Student: The target is a bacterial Rrf2 family transcriptional regulator: MLKLTKKIDYGLLAIAYIAGNYGERVVNTKEIAEMYSIPVELLAKILQRMVKEGLITSVSGPKGGYSLSKSPSDITVAQIISALEGDLNILSCSEEANDKCYQFEKCNIRTPMQKLEYRIMDLLNKTKLEELIESYVPKPV

The starting design is a 70-residue minibinder: SNDTQAEALDYAAFLIFIMENPADYGLNPEVDRSFARFVRRLYRIVRRRRFASPALPRRFLRVAERYLSQ

How does it sit on the target?

Tutor: It has no reliably predicted position. All structures and effects on binding here are computed estimates, not measurements. Each mutant is made from, and compared with, the best design so far, called the template.

Student: I need a binder at least as good as the template. Does F17D clear that bar?

Tutor: No, it is predicted to fall short. An acid replaces an aromatic ring in the binder's first helix, but neither version docks convincingly, so contacts cannot explain the drop.

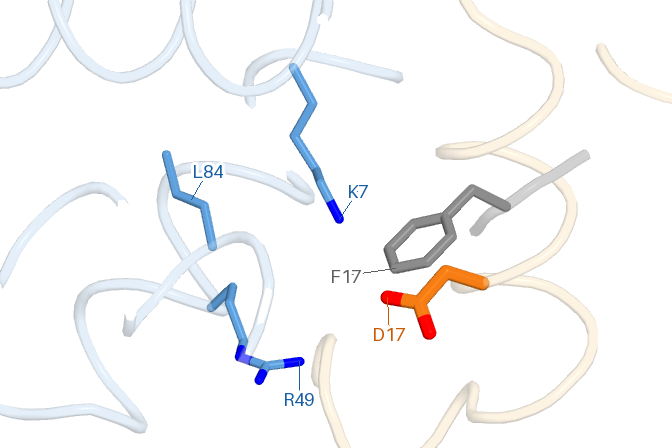
F17D near target K7, R49 and L84, with the old side chain gray, the new one orange and target residues blue. Each close-up shows one of several predicted models, with close polar atoms joined by dashes; the description keeps to bonds found in a majority of the models.

Student: Tell me whether D32Q affects binding.

Tutor: It seems to: predicted binding weakens. This binder loop position stays polar but loses its negative charge. The binder's placement remains uncertain.

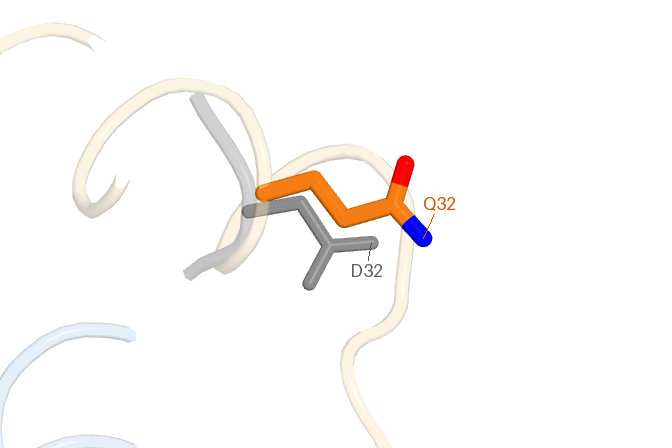
D32Q, with the old binder laid onto the new pose and no target residue close enough to draw.

Student: Is D10W+Y25W likely to hurt the interaction?

Tutor: Yes, it is expected to. Bulky tryptophans enter the binder's first helix and the following loop. They arrive together, with no dependable pose, so neither can be singled out.

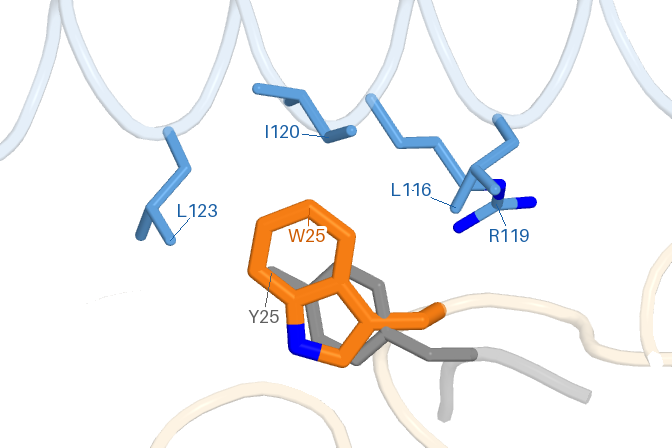
Y25W near target L116, R119, I120 and L123, with the old binder overlaid on the new pose.

Student: Does Y25A at least match the template?

Tutor: No, it ranks lower in the predictions. The binder loop loses a ring and its hydroxyl, though what they might touch is unresolved.

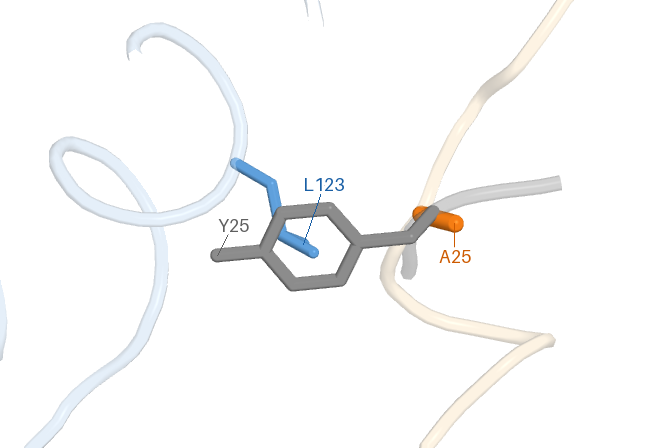
Y25A near target L123, with the old binder overlaid on the new pose.

Student: Does Y25L+F38K change binding?

Tutor: Apparently: modelled binding weakens. The loop tyrosine becomes aliphatic, and a charge replaces a ring in the binder's second helix. Either could be responsible, and the docking is still unsettled.

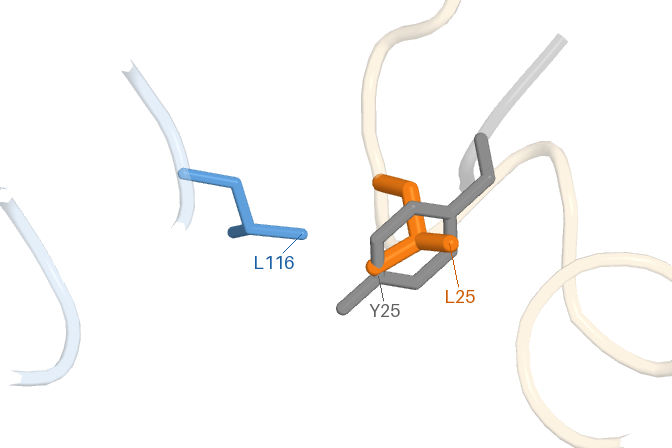
Y25L near target L116, with the old binder overlaid on the new pose.

Student: Would F14K harm the interaction?

Tutor: Yes, the prediction is that it does. A flexible, positive side chain replaces a hydrophobic one in the binder's first helix, and no trustworthy interface emerges.

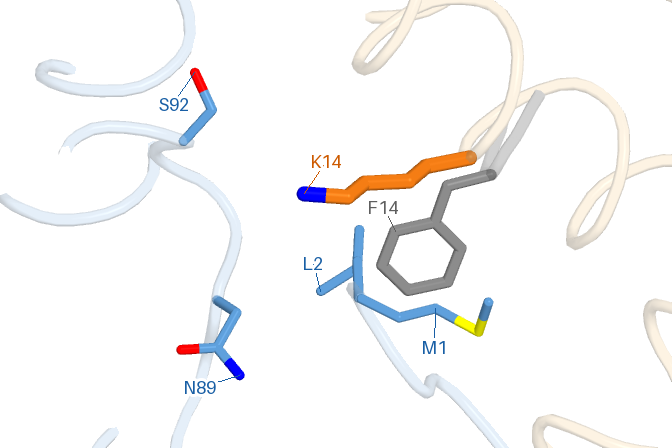
F14K near target M1, L2, N89 and S92, with the old binder overlaid on the new pose.

Student: Is F14W as good as the template?

Tutor: No, it is computed to fall short. The position stays aromatic and grows larger, while the binder still lacks a definite site.

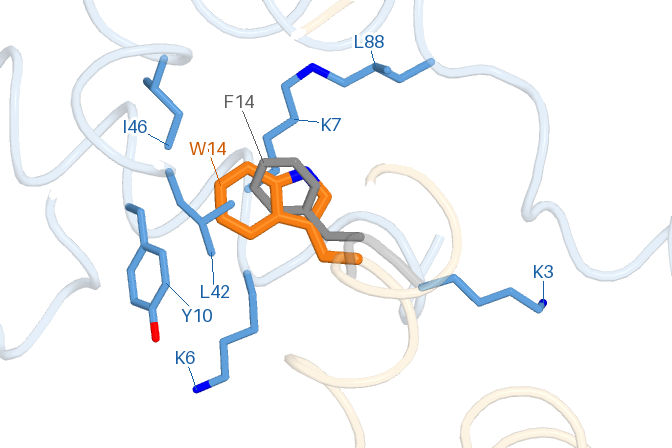
F14W near target K6, K7, Y10 and L42, with the old binder overlaid on the new pose.

Student: Tell me whether D10E makes a difference.

Tutor: It seems to: predicted binding is weaker. This acid in the binder's first helix keeps its charge and gains a methylene. No reliable contacts show why that matters.

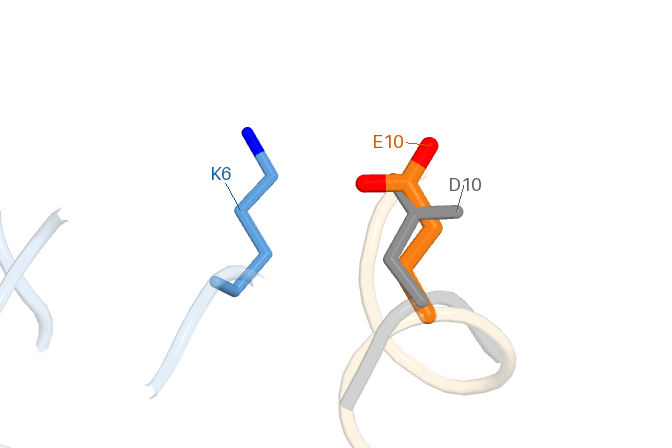
D10E near target K6, with the old binder overlaid on the new pose.

Student: Is D10G likely to hurt?

Tutor: Yes, it is predicted to. Glycine removes the charge and tends to loosen helices, but with placement uncertain, the cause is unknown. The starting design remains the template.

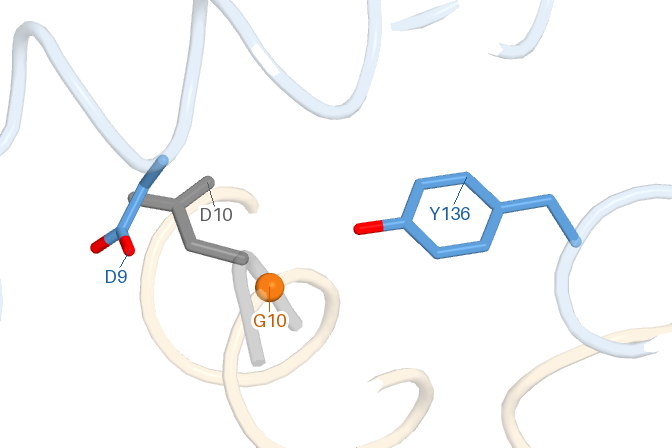
D10G near target D9 and Y136, with the old binder overlaid on the new pose.

Student: Does D3Y+F14I clear the bar?

Tutor: Yes, it is predicted to surpass it, and becomes the template. The binder now takes a well-defined position. Its I14 nestles against target Y10 and L42 and the lysines K6 and K7, whose hydrocarbon stems can also offer nonpolar surface. Binder Y3, in the N-terminal loop, only grazes target P39.

A compact, branched hydrophobe may fit that patch better than phenylalanine, tryptophan or lysine. Still, the mutations come together, so the credit belongs to the pair.

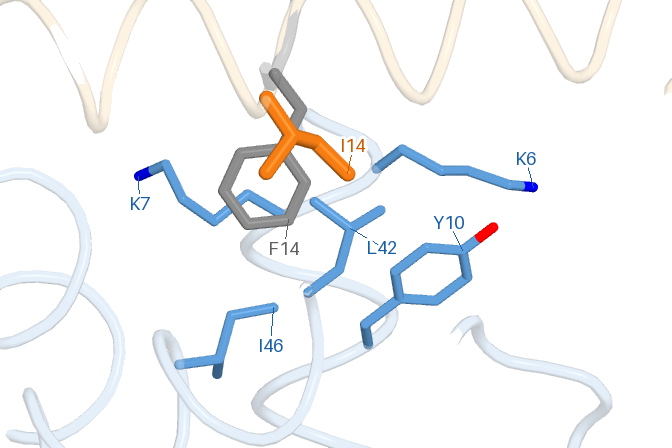
F14I among target K6, K7, Y10, L42 and I46.

Student: Does Y25L affect binding on this template?

Tutor: It seems to: predicted binding weakens sharply. Binder Y25 lies against target K45 and R49 and hydrogen-bonds to the backbone of target L84. With leucine, the pose becomes unreliable. The loop probably needs the flat ring, the hydroxyl or both, and leucine offers neither.

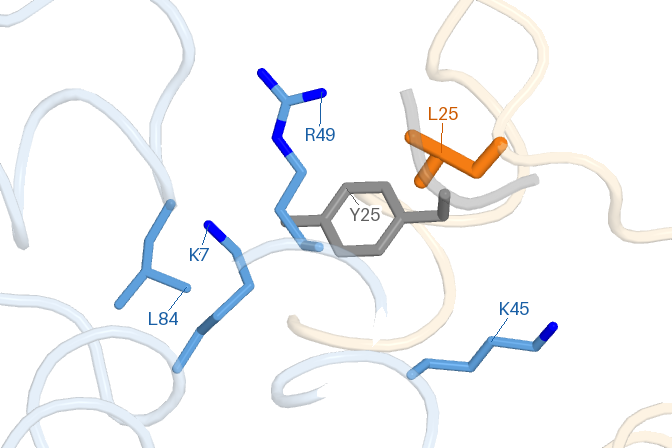
Y25L near target K7, K45, R49 and L84, with the mutant overlaid on the earlier pose.

Student: Could F17I hurt the interaction?

Tutor: No, it is predicted to help greatly, and it joins the template. Binder F17 rests against target K7 and E85, whereas isoleucine keeps only K7. Meanwhile, binder Y25 gains packing and a hydrogen bond with target K7, and the backbone of binder G26 bonds to target K45. Two hydrogen bonds go: binder D24's backbone to target R49, and binder Y25 to target L84's backbone. Removing the ring plausibly lets the neighboring loop settle more favorably.

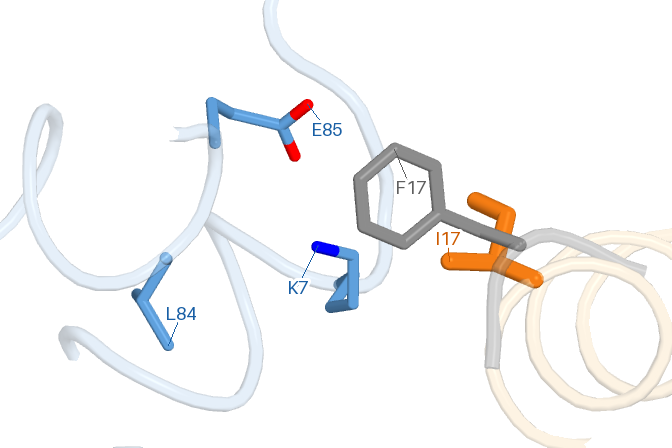
F17I near target K7, L84 and E85.

Student: Does D24L+D32Y hold up against the template?

Tutor: No, it falls far short in the predictions. Both binder loop acids form salt bridges in the template: D24 with target R49, which it also leans on, and D32 with target K45. The mutant has no dependable pose. Losing charge pairing is a likely cause, though each mutation's share is unknown.

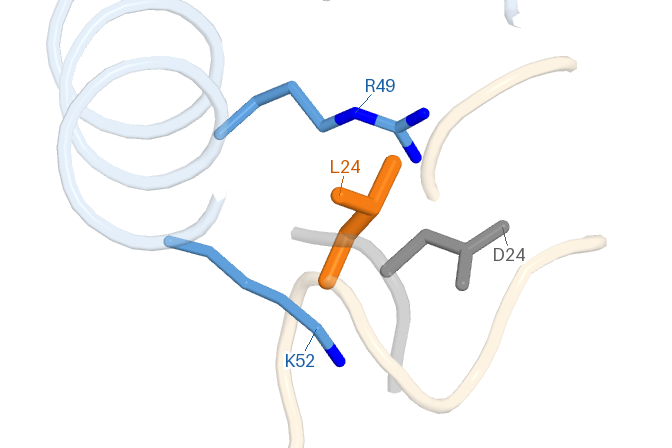
D24L near target R49 and K52, with the mutant overlaid on the earlier pose.

Student: Tell me whether Y3I affects binding.

Tutor: It appears to: modelled binding is much weaker, and the placement turns uncertain. Binder Y3 merely brushes target P39, so the contacts don't explain such a large loss. A residue that looks peripheral is not necessarily free to change.

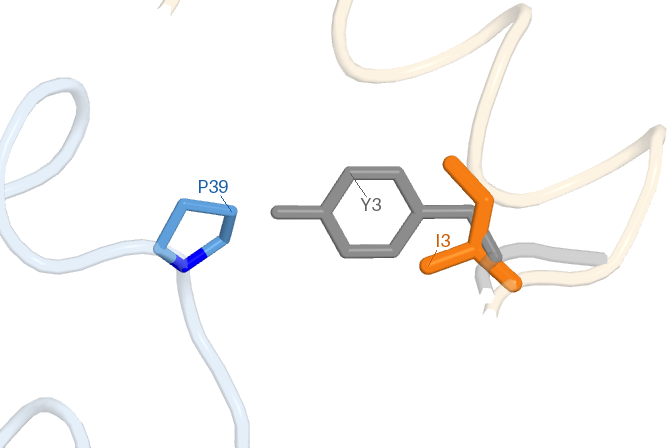
Y3I near target P39, with the mutant overlaid on the earlier pose.

Student: Is D32G likely to do harm?

Tutor: Yes, a great deal, by the prediction. Glycine cannot make the salt bridge to target K45, and the binder no longer docks convincingly. This isolates position 32 and suggests its acid matters, although added loop flexibility could contribute.

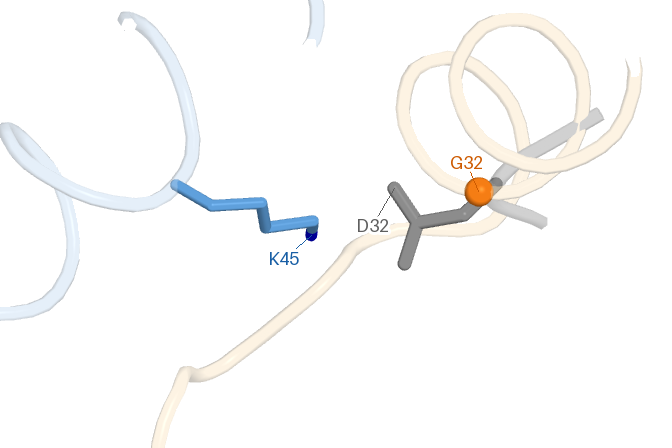
D32G near target K45, with the mutant overlaid on the earlier pose.

Student: Does F38S meet the template's standard?

Tutor: No, it is predicted to be far worse. From the second helix, binder F38 covers target P39, E41 and L42. Small, polar serine presumably leaves that largely nonpolar surface uncovered, and the pose loses its definition.

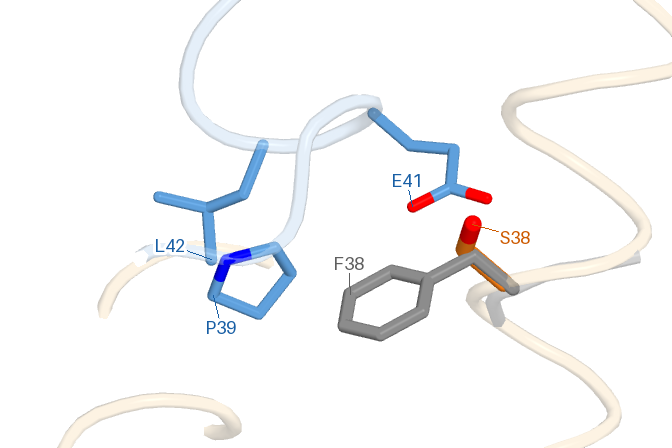
F38S near target P39, E41 and L42, with the mutant overlaid on the earlier pose.

Student: Does I17Y alter binding?

Tutor: It seems to: computed binding weakens greatly. Tyrosine still touches target K7, but the binder shifts. Its Y25 stops packing against target K7, while its G26 loses the backbone hydrogen bond to target K45 and its L27 loses contact with that same lysine. Like phenylalanine, tyrosine may be too bulky here for the loop to seat well.

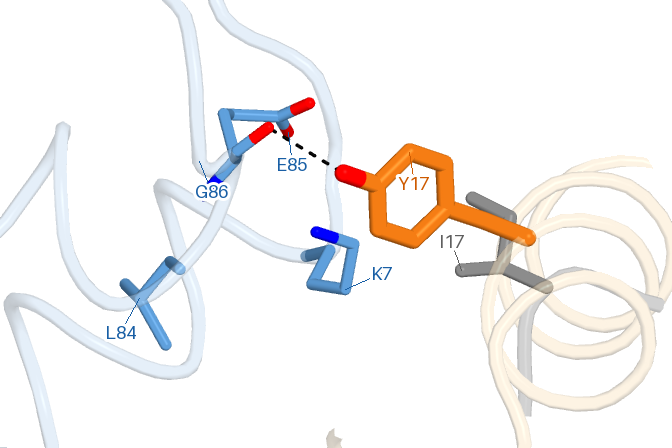
I17Y near target K7, L84, E85 and G86.

Student: Would F38I hurt the interaction?

Tutor: Yes, it is expected to hurt badly. Where phenylalanine spans target P39, E41 and L42, isoleucine leaves the binder without a reliable position. Taken with serine, this suggests that hydrophobicity alone is insufficient and the ring's breadth and reach matter.

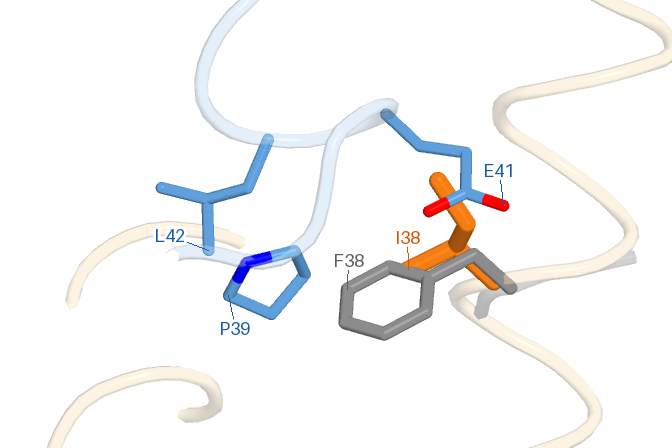
F38I near target P39, E41 and L42, with the mutant overlaid on the earlier pose.

Student: Does I17D clear the bar?

Tutor: Yes, it is predicted to surpass the template, and it is kept. Isoleucine only rests against target K7, while aspartate forms salt bridges with both K7 and R49. Binder Y25 gains a hydrogen bond to target R49 but stops packing against K7. Binder D24 gives up its salt bridge to R49, and the backbone of binder A23 loses a hydrogen bond to target K52. A short acid between two positive side chains apparently outweighs those losses.

The same aspartate ranks worse in the starting design, as F17D. Those two mutants differ only by D3Y+F14I, so the acid probably pays off only once the binder is seated.

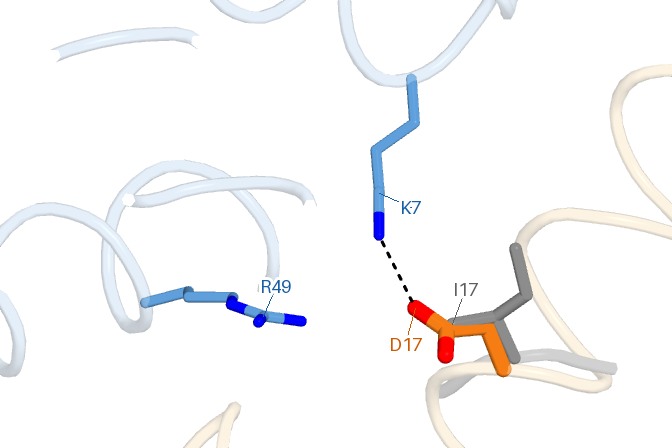
I17D with target K7 and R49.

Student: Which design comes out best overall?

Tutor: The one carrying D3Y+F14I+F17D relative to the start, with position 17 reached by way of isoleucine. It is predicted to be far better than the starting design, with a confidently modelled interface.

Its sequence is: SNYTQAEALDYAAILIDIMENPADYGLNPEVDRSFARFVRRLYRIVRRRRFASPALPRRFLRVAERYLSQ

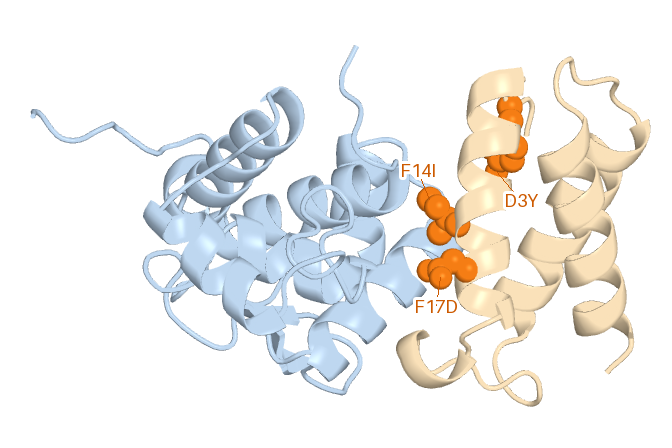
The whole final complex, with the target pale blue, the binder pale orange and side chains that differ from the start as orange spheres.

Student: What does this target want from a binder?

Tutor: The predictions favor nonpolar packing beside charge pairing. On the nonpolar side, binder I14 fits against target K6, K7, Y10 and L42, and an aromatic F38 covers target P39, E41 and L42, supported by binder Y11 and L15. Binder Y3 is worth keeping, although its role is unexplained.

For the target's basic K7, K45 and R49, they favor aspartates at binder positions 17 and 32, and a tyrosine at 25 that both packs and hydrogen-bonds. Binder I18, L27 and F35 also lie against target K45, which bonds to the backbone of binder G26.

They disfavor aromatic rings at binder position 17, serine or isoleucine in place of F38, replacing Y25 and removing the acid at 32. Tryptophan or lysine at 14 and substitutions at 10 also fare worse, though only in designs of uncertain placement. Charge pairing at 17 appears to help only when the rest of the binder holds it in position.